The target is a three-helix bundle dimerization domain-containing protein from an unclassified Amycolatopsis.

Target sequence: MTQQIGMDELTAREEDFGFDALVARLVEEYGEGRRRDIERVVTAERERLSGAEVRSFLPVLAERAARDHLEMTSA

Starting nanobody, numbered sequentially along the chain: QVQLQESGGGLVQAGGSLRVSCAASGRTSSIIDVAWFRQAPGKEREFLAAMLGDRYTLYGDSVRGRFTISRDYAKNSVDLQLDGLRPEDTAVYYCAAATEPVYGLSESAFSYWGQGTQVTVSS

Computed backbone of the complex, before any changes:
């Protein structure tokens, strides 16, 4: 009995790892106290980019937008 | 107010290498993002590589591992090293620049373009 995992499922797993790694890096850089803000911003950027056909760049584009947001809100 | 000029194209055998350069003039200190695209006859422009600000370097999937984008601070240029060239790499190679940060890599994200340099790879 063979269960076929589709390319969409594998791509989603890779994308999840990429965004999880982004959150971890930003928390390390901006501090654990910013974790909820970081998670919120990265989620918002992921949704903004959800329609993109080319997916491999999305964590990098999201990182740039998230960092710009976090710098604007730093005290 | 920014002008871009590509150079370094030419004819090369398959498996060979070329280095294309993007020189900027005018208000070059206003440039934030630089990218390389190419356009083969009858095809849409294809994203190849970008340097976004000082921090982000990106490559298109079709060229990852073969092409390398870098800055040449002595020449004030952004170069693309083209290694392992194949006949399907034959195209006009374009440099593009933006003076505000881009958050997408379509050609519409970039306001300044060079005239292009032809790269032809023979089999």
């Amino acid at each position: 009995m063979t269960q076929q995992i589709g390319m969409d499922e594998l791509t989603a797993r890779e994308e999840d790892f990429g965004f999880d790694a982004l959150v971890a890096r930003l928390v390390e850089e901006y501090g654990e106290g910013r974790r909820r803000d970081i998670e919120r911003v990265v989620t918002a950027e992921r949704e903004r980019l959800s329609g993109a056909e080319v997916r491999s760049f999305l964590p990098v584009l999201a990182e740039r937008a998230a960092r710009d947001h976090l710098e604007m809100t730093s005290a | 107010q920014v002008q871009l000029q590509e150079s370094g194209g030419g004819l090369v055998q398959a498996g060979g290498s070329l280095r294309v350069s993007c020189a900027a003039s005018g208000r070059t200190s206003s440039i934030i993002d630089v990218a390389w695209f190419r356009q083969a006859p009858g095809k849409e422009r294809e994203f190849l590589a970008a340097m976004l600000g000082d921090r982000y370097t990106l490559y298109g999937d079709s060229v990852r591992g073969r092409f390398t984008i870098s800055r040449d601070y002595a020449k004030n240029s952004v170069d693309l090293q083209l290694d392992g060239l194949r006949p399907e790499d034959t195209a006009v190679y374009y440099c593009a620049a933006a003076t505000e940060p881009v958050y997408g890599l379509s050609e519409s994200a970039f306001s300044y373009w060079g005239q292009g340099t032809q790269v032809t790879v023979s089999s």

All structures and effects are computed, by comparing predicted interfaces, and none is measured.

## Variant 1: Y56A

Our model suggests that Y56A, in the binder's CDR2, hinders recognition of the target. The mutation removes an aromatic ring, but neither design can be placed reliably on the target, so contacts offer no explanation. The starting design remains the reference.

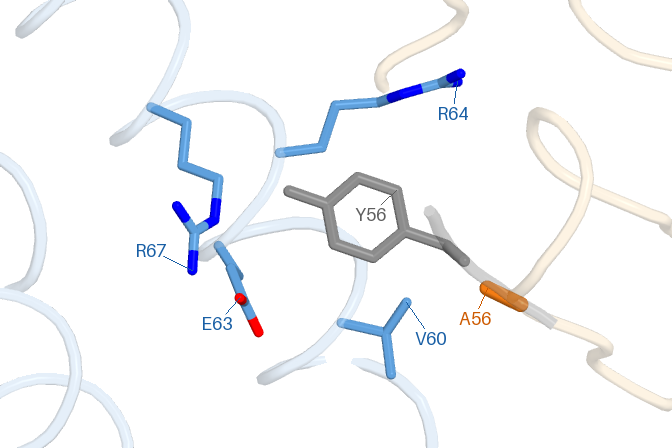
Y56A near target V60, E63, R64 and R67, with the old side chain gray, the new one orange and target residues blue. The close-ups each come from a single predicted structure, whose polar contacts are dashed; a bond that most other predictions lack is treated as absent in the text.

## Variant 2: Y56L, L58Y, Y103N

The Y56L/L58Y/Y103N variant performs better than the reference in the prediction, and a defined binding mode emerges. In CDR2, L56 rests against target E63 and R64, while Y58 hydrogen-bonds to target S56 and covers S56, F57 and V60. In CDR3, N103 hydrogen-bonds to target R48. No single mutation can be credited, and all three enter the reference.

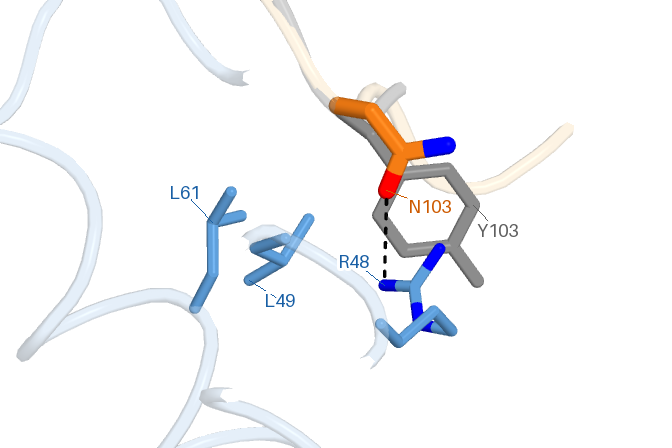
Y103N near target R48, L49 and L61, with the old binder superimposed on the new pose.

## Variant 3: D33G, G53N, L105W

All told, the D33G/G53N/L105W variant is predicted to bind much more weakly, with no reliable placement. In the reference, D33 in CDR1 forms a salt bridge with target R64, G53 grazes that arginine, and L105 lies against target F57. Lost charge pairing or added bulk could each be responsible.

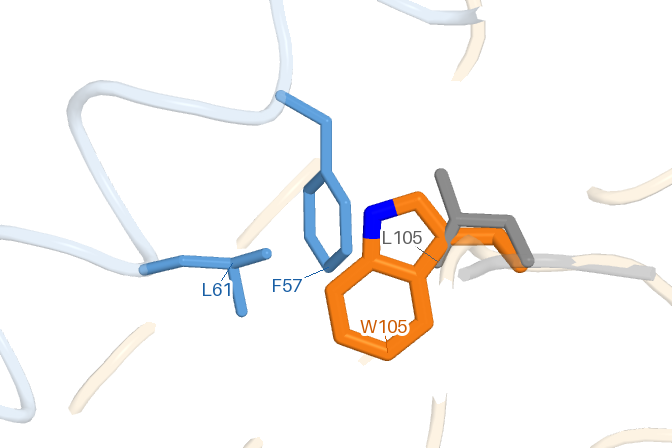
L105W near target F57 and L61, with the variant superimposed on the earlier pose.

## Variant 4: Y58Q

Our model suggests that Y58Q severely hinders recognition, leaving the complex undefined. Glutamine can still form hydrogen bonds, but lacks the ring that covers target S56, F57 and V60. That broad packing surface therefore appears important.

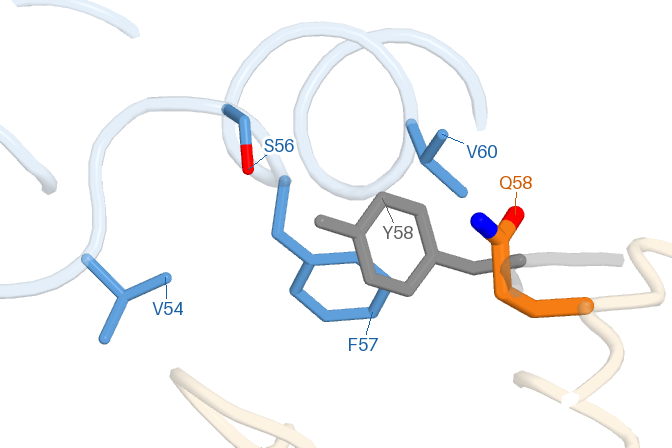
Y58Q near target V54, S56, F57 and V60.

## Variant 5: T57M, N103F, L105F

The T57M/N103F/L105F variant fares far worse than the reference in the model and has no dependable pose. Binder T57 only brushes target V60 in the reference. Phenylalanine cannot reproduce the hydrogen bond from N103 to target R48, and may fit against target F57 less well than L105, though these effects are not separated.

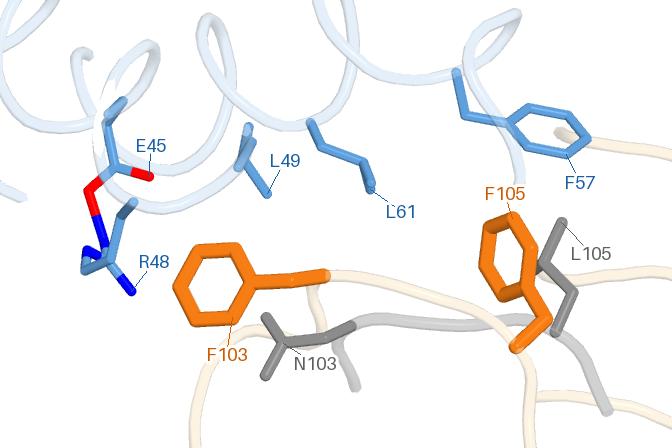
N103F and L105F near target E45, R48, L49, F57 and L61.

## Variant 6: P101W

Overall, the P101W variant is expected to bind much more weakly. P101 in CDR3 makes only glancing contact with target R64, yet tryptophan here leaves the binder without a settled position. The large, rigid indole may be hard to accommodate.

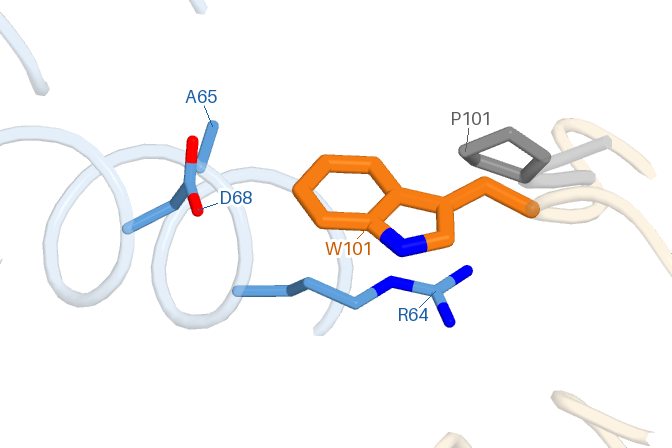
P101W near target R64, A65 and D68.

## Variant 7: L52M, Y58D, L105N

Our model suggests that L52M, Y58D and L105N together greatly impair recognition, and no reliable pose remains. All three original residues contact target F57, and L52 and Y58 also contact V60. Bringing two polar side chains to this nonpolar patch is a plausible cause.

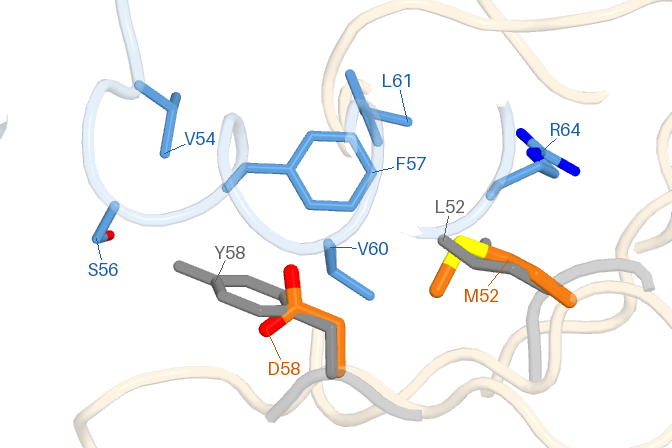
L52M and Y58D near target V54, S56, F57, V60, L61 and R64, with the variant superimposed on the earlier pose.

## Variant 8: P101K

The P101K variant is predicted to outperform the reference. Where proline merely grazes target R64, lysine lies along it and forms a salt bridge with target D68. Binder L52 also gains contact with R64. A flexible chain ending in a positive charge seems well matched to this site, and K101 is carried forward.

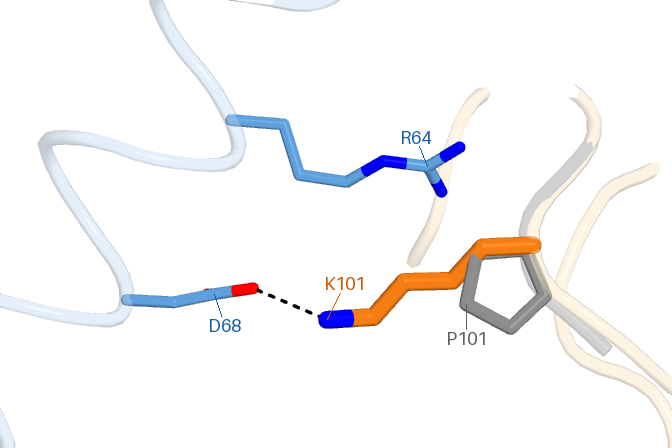
P101K near target R64 and D68.

## Variant 9: V102I

On balance, the V102I variant binds more strongly in the model and becomes the reference. Both residues sit against target F57 and make a backbone hydrogen bond to target R64. The unchanged contacts do not explain the gain, although the extra carbon may fill space beside the ring.

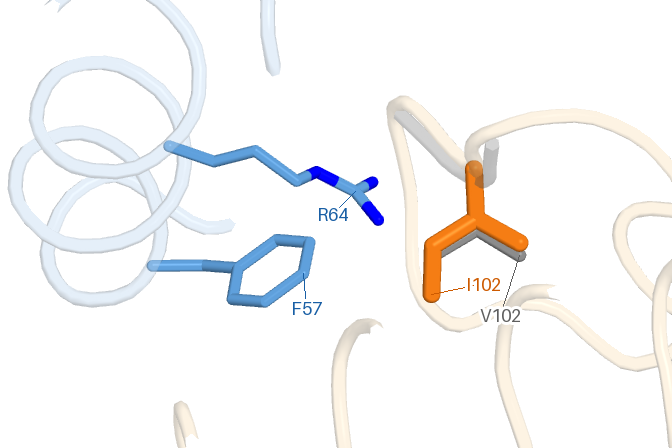
V102I near target F57 and R64.

## Variant 10: L52Y

Our model suggests that L52Y sharply reduces recognition, with no credible placement of the binder. L52 nestles against target F57, V60 and R64, where a tyrosine ring is probably too large.

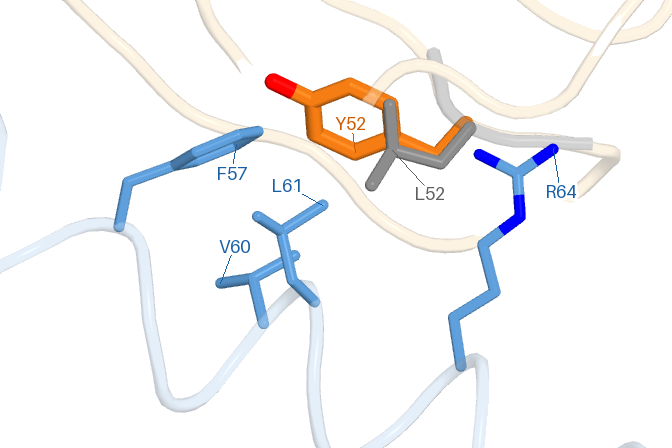
L52Y near target F57, V60, L61 and R64.

## Variant 11: I32E, L52V, A109D

Against the target, the I32E/L52V/A109D variant is predicted to perform better than the reference. V52 preserves the contacts with target F57, V60 and R64, and binder Y58 now reaches target V54. E32, like I32, only skims R64, while position 109 makes no consistent contact before or after. The acidic residues might complement the target's arginines at a distance, but the source of the gain is unresolved. All three mutations are retained.

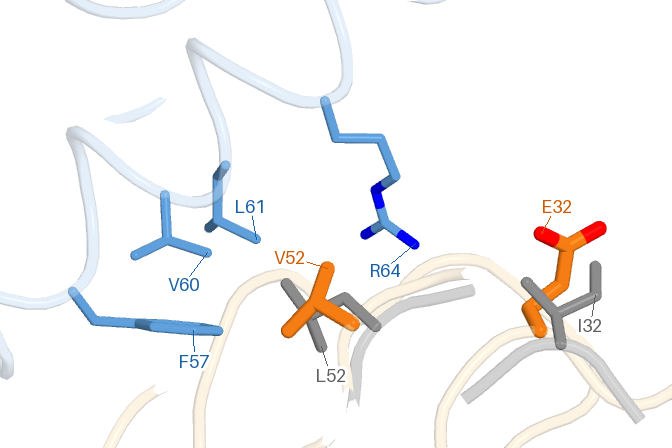
L52V and I32E near target F57, V60, L61 and R64.

## Variant 12: D33K, L56K, K101W

All told, the D33K/L56K/K101W variant is expected to bind far more weakly, and its pose is undefined. The mutations remove the acidic partner of target R64 and the basic partner of target D68. They also replace a leucine lying against target V60, E63 and R64. Both new lysines could be repelled by R64.

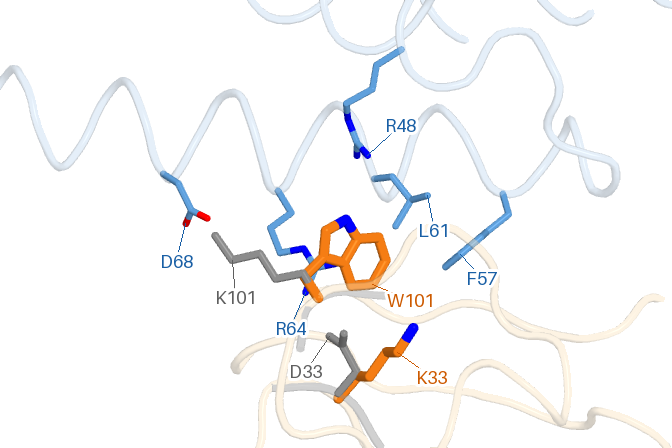
K101W and D33K near target R48, F57, L61, R64 and D68, with the variant superimposed on the earlier pose.

## Variant 13: V52E, L56N, G104L

Our model suggests that V52E, L56N and G104L jointly cause a large loss of recognition, with no stable placement. Polar groups replace two aliphatic residues contacting target V60 and R64, which may disrupt packing. Leucine also adds bulk where G104 just grazes target F57.

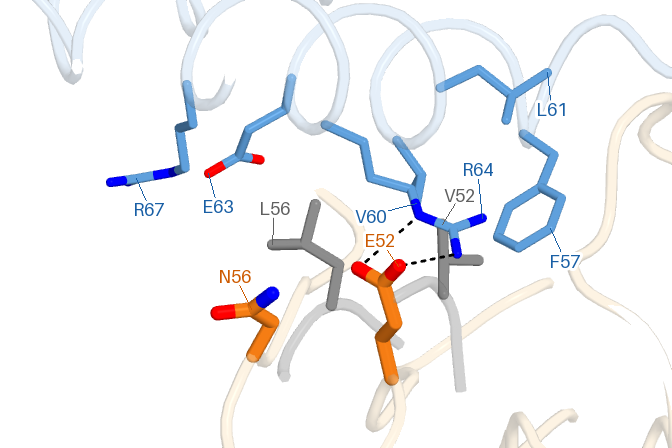
V52E and L56N near target F57, V60, L61, E63, R64 and R67.

## Variant 14: V52L, R55S, G104M

The V52L/R55S/G104M variant performs worse than the reference in the prediction. Serine removes the positive charge of R55 from beside target R67 but makes no steady contact itself. L52 touches the same residues as V52, and M104, like glycine, scarcely meets target F57. Binder Y58 loses target V54, reversing the gain in variant 11. This hints that valine at 52 helps seat Y58, although neither variant isolates it.

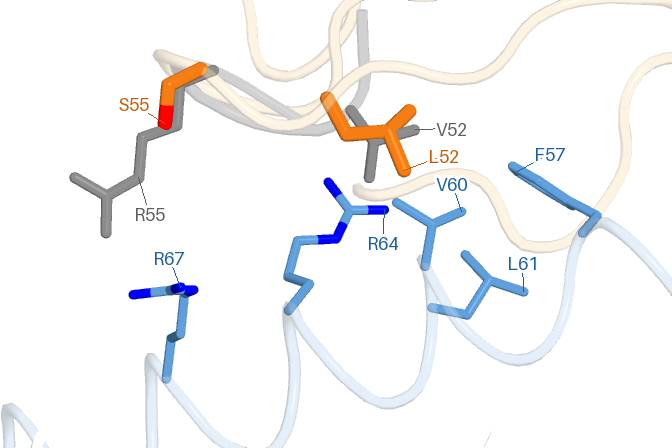
V52L and R55S near target F57, V60, L61, R64 and R67.

## Variant 15: L105W

Overall, the L105W variant is predicted to bind much more weakly, without a reliable pose. Leucine's contact with target F57 apparently cannot be reproduced by the bulkier indole. This mutation alone could thus account for the result of variant 3.

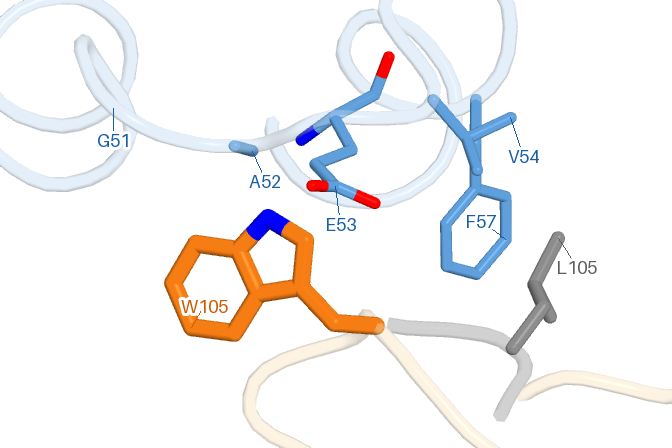
L105W near target G51, A52, E53, V54 and F57, with the variant superimposed on the earlier pose.

## Variant 16: L56K, K101D, I102W

Our model suggests that L56K, K101D and I102W together strongly hinder recognition, leaving no defined complex. D101 would face the like charge of target D68, K56 would approach target R64, and W102 could crowd target F57. Their individual contributions are unknown.

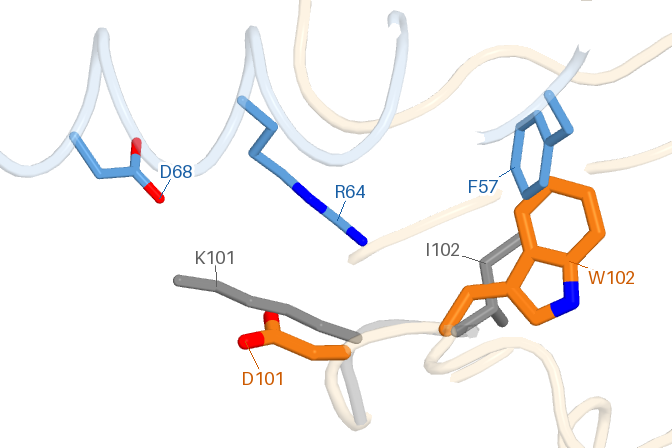
I102W and K101D near target F57, R64 and D68, with the variant superimposed on the earlier pose.

## Variant 17: K101Y

The K101Y variant is predicted to perform worse than the reference. Tyrosine keeps the packing against target R64 but exchanges the salt bridge to target D68 for a hydrogen bond. Since the pose survives, a ring can evidently fit here, but the positive charge appears preferable.

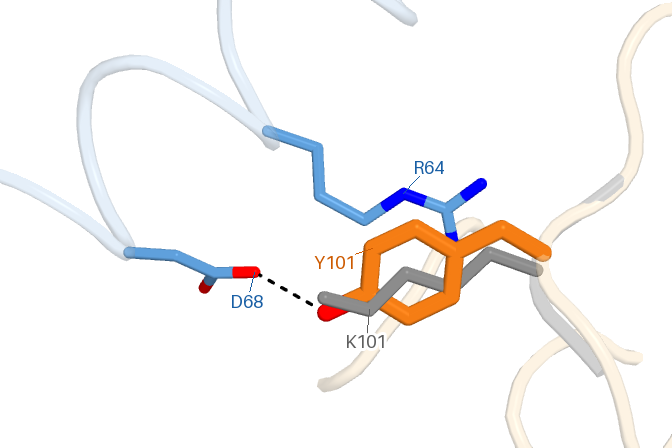
K101Y near target R64 and D68.

## What the predictions favor

The best design is variant 11, which carries I32E, L52V, Y56L, L58Y, P101K, V102I, Y103N and A109D. It has a confidently modelled interface and is predicted to bind far better than the starting nanobody.

Final sequence: QVQLQESGGGLVQAGGSLRVSCAASGRTSSIEDVAWFRQAPGKEREFLAAMVGDRLTYYGDSVRGRFTISRDYAKNSVDLQLDGLRPEDTAVYYCAAATEKINGLSESDFSYWGQGTQVTVSS

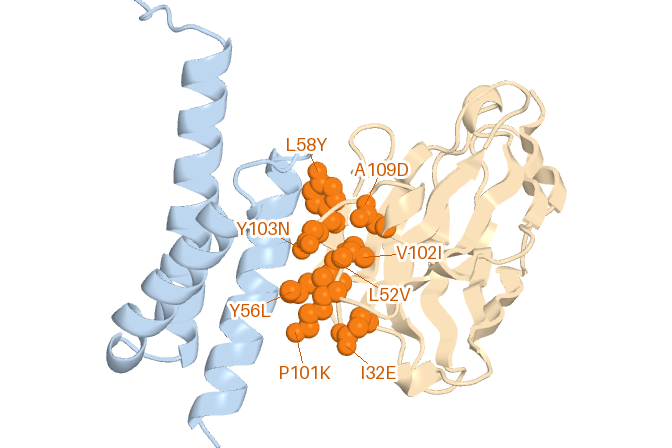
The final complex, with the target pale blue, the binder pale orange and side chains that differ from the start as orange spheres.

The predictions favor close nonpolar packing around target F57 and V60. Binder V52, L56, I102 and L105 supply modestly sized aliphatic side chains, while Y58 provides a ring spanning this patch and a hydrogen bond to target S56.

Polar partners surround that core. Binder D33 pairs with target R64, K101 pairs with target D68, and N103 hydrogen-bonds to target R48 while resting on L49. The preference for lysine at 101 is tested directly, whereas the roles of D33, L56 and N103 rest on contacts and combined mutations.

The clearest changes to avoid are tyrosine at binder position 52, tryptophan at 101 or 105, and loss of the ring at 58. With less certainty, the predictions also disfavor polar replacements for the aliphatic core and charge reversals opposite target R64 or D68.